The target is the Retrotransposon Copia-like N-terminal domain-containing protein from Populus.

Target sequence: MATENPSAPLPFTTLIHLITVKLSSANYLIWHSQILPFIASQDVLVGHIDGSIVPHPKFDSLNSQTPSDKYLSWKEANQHLFCLLRSSLTGEALAEIVGLFTAHDVWLALETTFNHRSKAREIHLKDE

Starting minibinder: SDEEIAEFQRRFQEVNATQDEADIERLIAIGERLPPENELQRLLLKANLHALRVMLREARRRAQ

Structure prediction before any mutation:
């Protein structure tokens, strides 16, 4: 049973259920406008979106037998954000993130692929 | 109230499916008047109102 903590961030599973717009080629602006406030509500996640938080080395130099606390914190936040983004995608968008390992790279790939300018260029090529 | 917020969330899903301009406008007006009672409600209203305003701009462009 979870205890009350007024300063605790919202549970990850709660955020997943609040994201009801799934990313497709036709709705990037709407998807972005809904999901971004949810991400921004979690201070630890915002740096992973804008790239200001970079991956921390897994081991500190003095002891390579256990992962560093900074790495574990980075990995946990990255994994949460990665899962949140992935849960908001349709199959078309899922294909665009194959092989990506960081939430930042996922965010950039989705912006590049589904921004209006990228979609307009792709449609023009298909008409040929 | 929790009931009003839950109804707003259900209507958001319906409006997102239809993207009808009049329905979007009505739901924005409702959401702007709802008083959030906790951080979850405040965040839900903030995110969905932002998305509705984007939907409204897009719906108006299609009607031109």
């Amino acid at each position: 049973m979870a205890t009350e903590n007024p300063s605790a961030p919202l549970p990850f599973t709660t955020l997943i259920h609040l994201i009801t717009v799934k990313l497709s080629s036709a709705n990037y602006l709407i998807w972005h406008s809904q999901i971004l406030p949810f991400i921004a509500s979690q201070d630890v996640l915002v740096g992973h979106i804008d790239g200001s938080i970079v991956p921390h080395p897994k081991f500190d130099s003095l002891n390579s037998q256990t992962p560093s606390d900074k790495y574990l914190s980075w990995k946990e936040a990255n994994q949460h954000l990665f899962c949140l983004l992935r849960s908001s995608l349709t199959g078309e968008a899922l294909a665009e993130i194959v092989g990506l390992f960081t939430a930042h790279d996922v965010w950039l790939a989705l912006e590049t692929t589904f921004n209006h300018r990228s979609k307009a260029r792709e449609i023009h090529l298909k008409d040929e | 109230s929790d009931e009003e917020i839950a109804e707003f969330q259900r209507r958001f899903q319906e409006v997102n499916a239809t993207q009808d301009e009049a329905d979007i406008e009505r739901l924005i007006a409702i959401g702007e008047r709802l008083p959030p009672e906790n951080e979850l409600q405040r965040l839900l209203l903030k995110a969905n109102l932002h998305a509705l305003r984007v939907m409204l701009r897009e719906a108006r462009r299609r009607a031109q």

All structures and effects described here are computed predictions, and no binding was measured.

What A47G does to predicted binding is weaken it greatly. In the starting design, the parent here, Ala47 of the binder's third helix rests against target Pro37 and Phe38. With glycine, no reliable complex is predicted, perhaps because this sequence cannot spare the methyl group's nonpolar contact and helix stabilization.

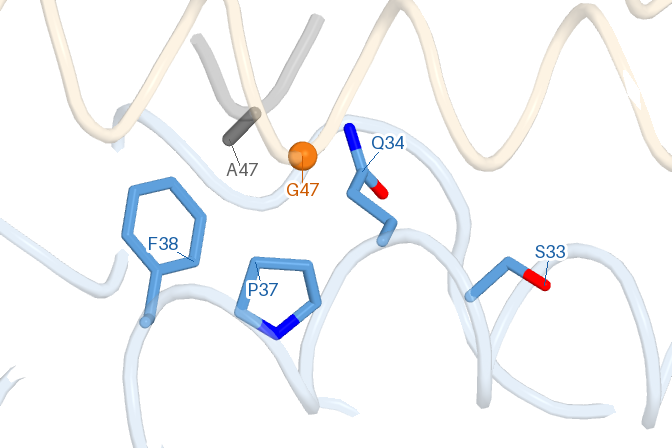
A47G beside target Ser33, Gln34, Pro37 and Phe38, with the old side chain gray, the new one orange and target residues blue. Here and below, any dashes link polar atoms that lie close in one sampled model; a bond that most other predictions lack is treated as absent in the text.

Against the target, E39Q/K46V/A47G makes for a better predicted binder, and it becomes the parent. Binder Glu39 and Lys46 had no steady contacts, whereas Gln39 reaches target Leu10 and Val46 meets target Pro37. Gly47 only grazes the surface. Binder Leu43 and Leu44 gain target Leu18, while binder Phe12 loses target Gln34 and binder Leu40 loses target Leu10. Replacing charged side chains near nonpolar residues plausibly offsets the glycine, though the edits' shares are unresolved.

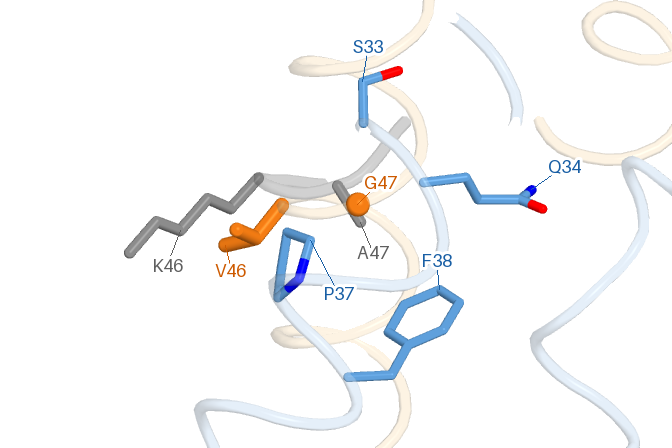
A47G and K46V with target Ser33, Gln34, Pro37 and Phe38.

On this prediction, Q39E would make binding much weaker. The reversion replaces the binder glutamine lying against target Leu10, and the complex becomes uncertain. The two side chains are similar in size, so the likely cost is a negative charge beside a hydrophobic residue. Val46 and Gly47 do not suffice with glutamate here.

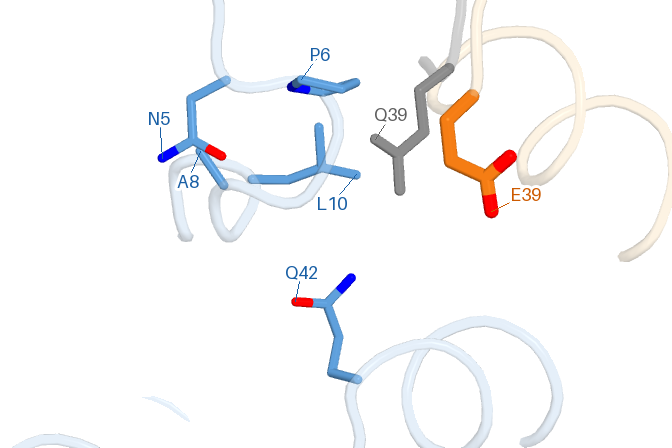
Q39E with target Asn5, Pro6, Ala8, Leu10 and Gln42.

Following G47L, the binder is expected to bind far more weakly. Binder Gly47 lies just off target Ser33, Gln34, Pro37 and Phe38, and leucine yields no dependable docking. The helices probably approach too closely to admit it.

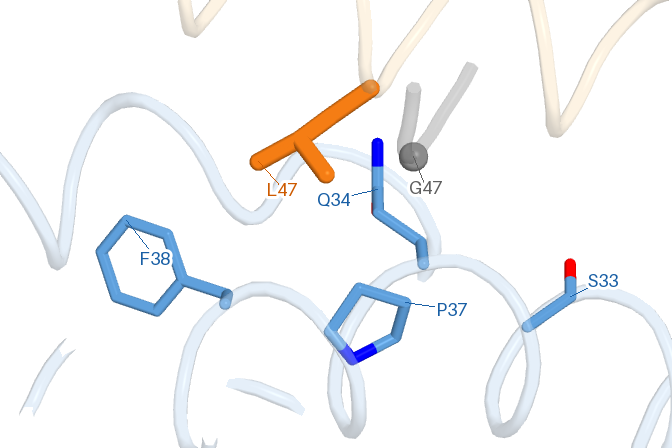
G47L with target Ser33, Gln34, Pro37 and Phe38.

A51T is flagged for a large predicted affinity loss. Binder Ala51, a turn further along the third helix, sits against target Gln34. The threonine variant has no well-defined placement, suggesting that a branch close to the backbone crowds this contact or strains the helix.

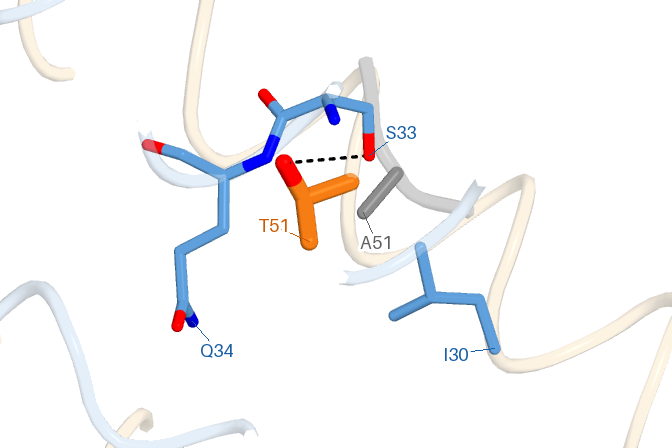
A51T with target Ile30, Ser33 and Gln34.

In mutant F12E/N16G/L44Y, modelled target binding is sharply diminished. In the parent, binder Phe12 of the first helix covers target Val21, binder Asn16 brushes target Val21 and Ile30, and binder Leu44 meets target Leu18. The variant cannot be placed reliably. Added charge, a more flexible helix or the bulkier tyrosine could each be responsible.

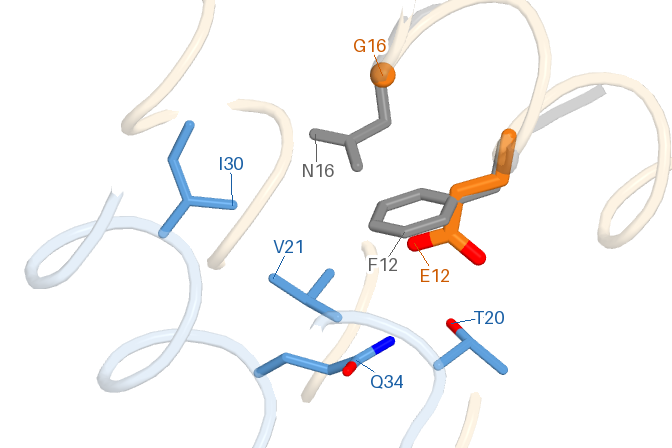
F12E and N16G, laid onto the parent's pose, with target Thr20, Val21, Ile30 and Gln34.

What A51V does to computed binding is weaken it severely. Valine replaces the binder's small contact with target Gln34, and no convincing complex results. It resembles threonine in shape but lacks the hydroxyl, so their shared outcome points to bulk or branching more than polarity.

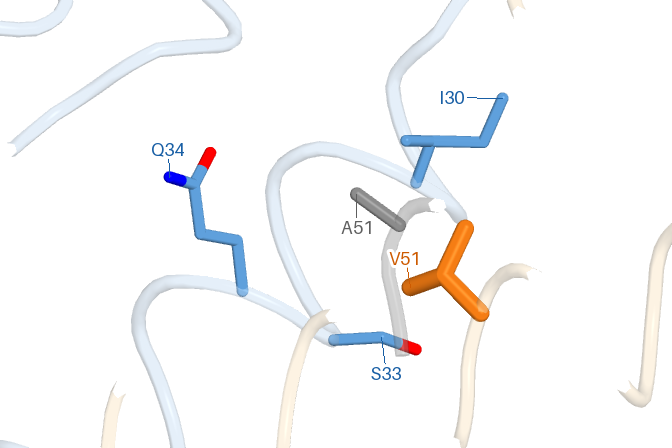
A51V with target Ile30, Ser33 and Gln34.

Against the target, L40A makes for a better binder in the model and is carried forward. Binder Leu40 leaned on target Leu18, whereas alanine only skims target Leu10, Thr14 and Leu18. The contacts do not explain the gain, although a shorter side chain might let the start of the third helix settle more easily.

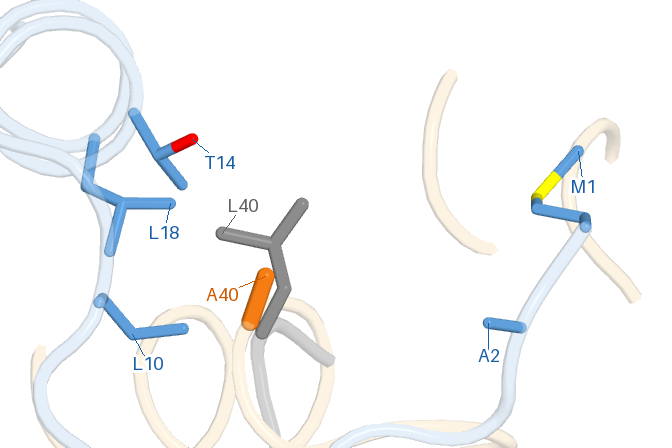
L40A with target Met1, Ala2, Leu10, Thr14 and Leu18.

On this prediction, Q9Y would make binding far weaker. Gln9, on the binder's first helix, makes only glancing contact with target His17, Leu18 and Thr20, yet tyrosine leaves the docking unresolved. A rigid ring may not fit where a flexible amide can turn aside.

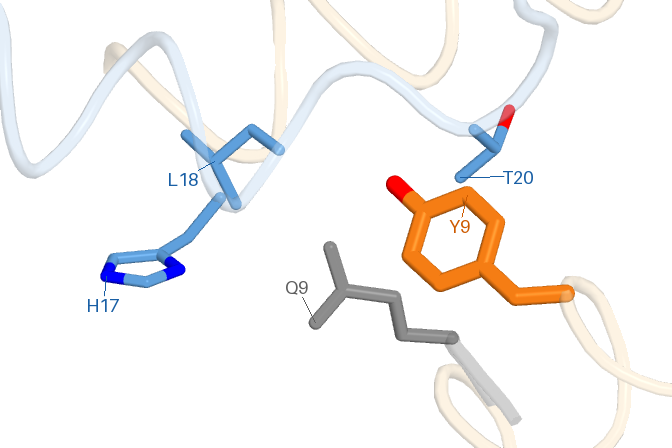
Q9Y with target His17, Leu18 and Thr20.

Following A40E/L43G/V54A, predicted binding is much weaker, with no trustworthy arrangement of the chains. In the parent, binder Leu43 nestles among target Leu10, Leu18, Phe38 and Ser41, and binder Val54 meets target Leu29, Ile30 and Ser33. The edits strip nonpolar surface from both ends of the contact helix and put a charge at binder position 40, near the target leucines. Any of these could account for the loss.

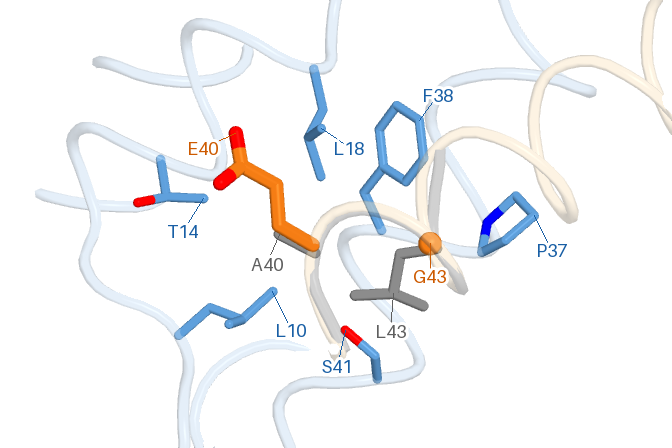
L43G and A40E, laid onto the parent's pose, with target Leu10, Thr14, Leu18, Pro37, Phe38 and Ser41.

G47A is flagged as making little difference to predicted affinity, and the parent keeps glycine. The restored methyl again meets target Pro37 and Phe38, and binder Ala51 gains target Ser33, but binder Gln13 loses target Thr20. Glycine and alanine appear interchangeable here, unlike in the starting design, so the value of the methyl seems to depend on the surrounding sequence.

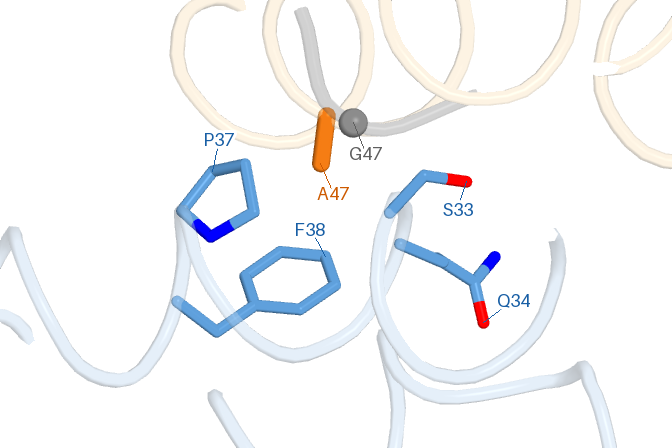
G47A with target Ser33, Gln34, Pro37 and Phe38.

In mutant G47H, computed target binding is greatly diminished. An imidazole ring replaces the binder glycine facing target Pro37 and Phe38, and the model finds no secure fit. As with leucine, lack of room is the likely reason.

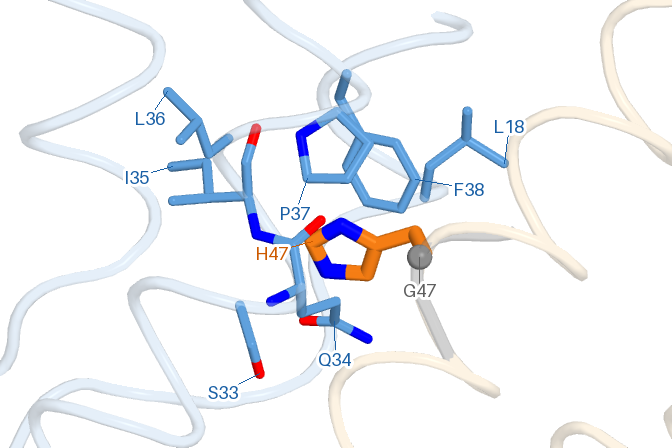
G47H, laid onto the parent's pose, with target Leu18 and Ser33 through Phe38.

What F12H/L43F/V46T does to predicted binding is weaken it drastically, leaving the complex undefined. Histidine and threonine add polarity where the binder met target Val21 and Pro37, respectively. Phenylalanine stays hydrophobic but may be too broad for the space binder Leu43 fills beside target Leu10 and Phe38. These effects cannot be separated.

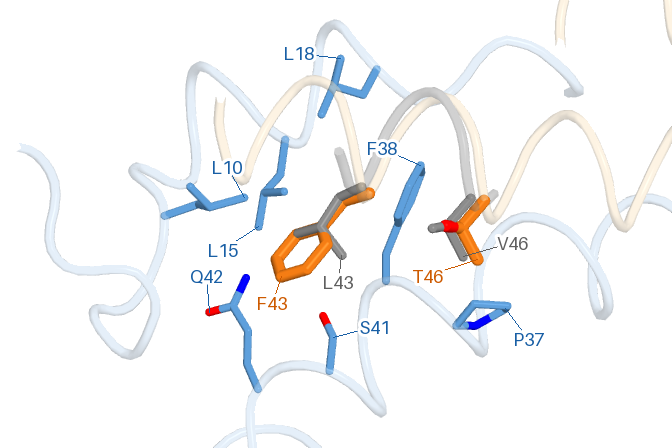
L43F and V46T with target Leu10, Leu15, Leu18, Pro37, Phe38, Ser41 and Gln42.

Against the target, F12W/N16F/A51N makes for a far worse predicted binder, without a reliable docked structure. Two binder side chains near target Val21 grow, as does the one facing target Gln34. Crowding at binder position 51 would agree with the threonine and valine results, but the new aromatic rings may also contribute.

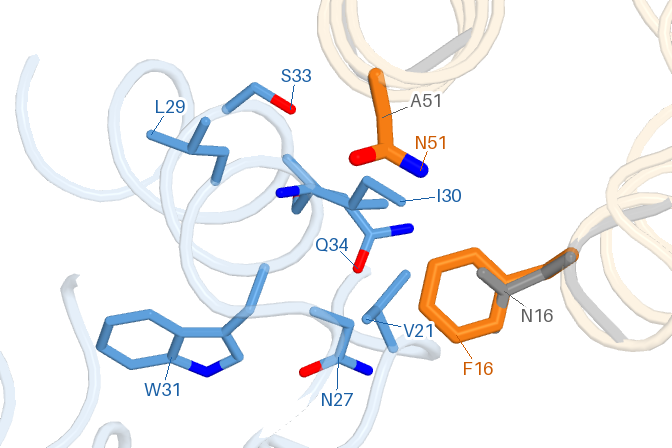
A51N and N16F, laid onto the parent's pose, with target Val21, Asn27, Leu29, Ile30, Trp31, Ser33 and Gln34.

On this prediction, H50S would make binding stronger, and the variant becomes the parent. Like the histidine it replaces, binder Ser50 lies against target Ser33 and hydrogen-bonds to its backbone. In addition, the backbone of binder Ala51 now forms a hydrogen bond with target Ser33. The shorter side chain may let the helices draw closer while keeping the polar link.

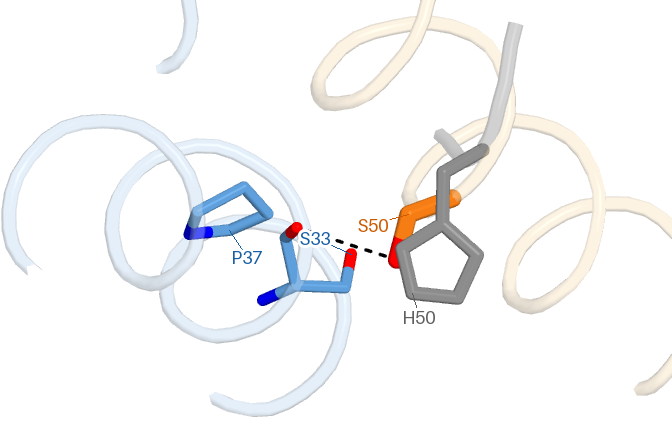
H50S with target Ser33 and Pro37.

Following Q39Y/V46G/A51I, the binder is predicted to bind much more weakly and has no settled position on the target. Tyrosine replaces the glutamine beside target Leu10, glycine removes the side chain meeting target Pro37, and isoleucine adds branched bulk beside target Gln34. The last resembles the unfavorable valine at binder position 51, but is not tested alone.

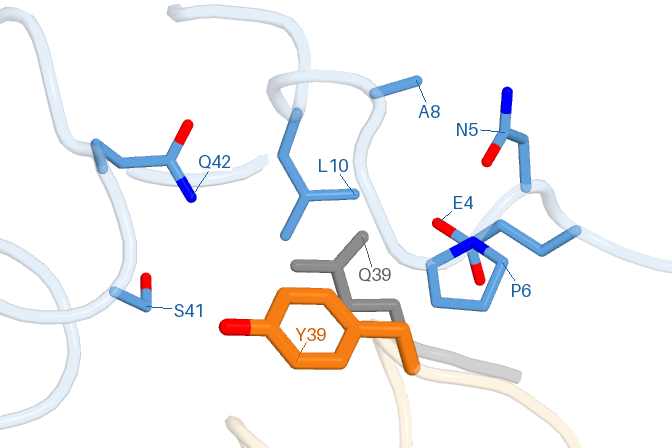
Q39Y, laid onto the parent's pose, with target Glu4, Asn5, Pro6, Ala8, Leu10, Ser41 and Gln42.

G47S is flagged for a predicted affinity loss, milder than with leucine or histidine, and is not kept. Where glycine hardly touched, binder Ser47 presses on target Gln34, Pro37 and Phe38 and hydrogen-bonds to the Gln34 backbone. However, the bond from the binder's Ala51 backbone to target Ser33 disappears. Even a small hydroxyl may shift the helix enough to cost more than it adds.

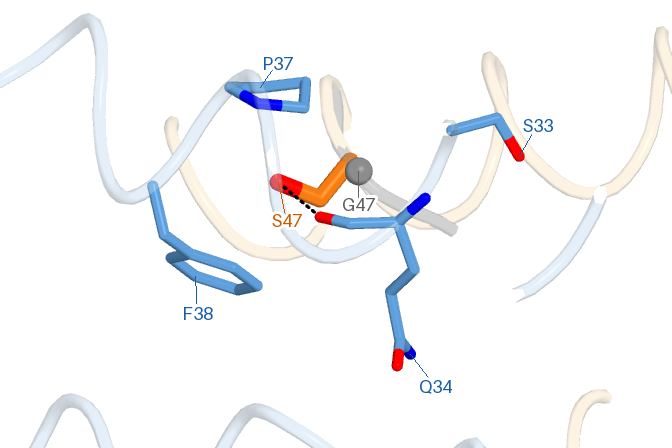
G47S with target Ser33, Gln34, Pro37 and Phe38.

The best design overall carries E39Q/L40A/K46V/A47G/H50S. It is predicted to bind far better than the starting design, and its interface is modelled with confidence.

Final sequence: SDEEIAEFQRRFQEVNATQDEADIERLIAIGERLPPENQAQRLLLVGNLSALRVMLREARRRAQ

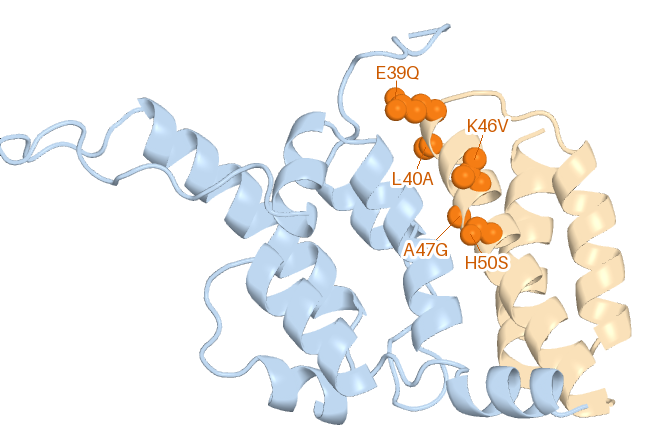
The final complex, with the target pale blue, the binder pale orange and side chains that differ from the start as orange spheres.

The predictions favor a binder whose third helix lies close along the target, with nonpolar contacts flanking a compact center. Binder Leu43 meets target Leu10, Phe38 and Ser41, binder Leu44 meets target Leu18, and binder Val46 meets target Pro37. Further along, binder Val54 and Met55 cover target Ile30, while Phe12 of the binder's first helix covers target Val21. Support for these residues comes from contacts and combined edits, so their individual importance is uncertain.

Single edits favor neutral glutamine over glutamate at binder position 39, alanine over leucine at 40, glycine or alanine at 47 once the neighboring edits are present, serine over histidine at 50, and alanine at 51. Hydrogen bonds join binder Asn48 to target Gln34, and binder Ser50 and the Ala51 backbone to target Ser33. The changes to avoid, on these predictions, are a negative charge at binder position 39, tyrosine at 9, and side chains larger than alanine at 47 or 51, even one that offers a new hydrogen bond.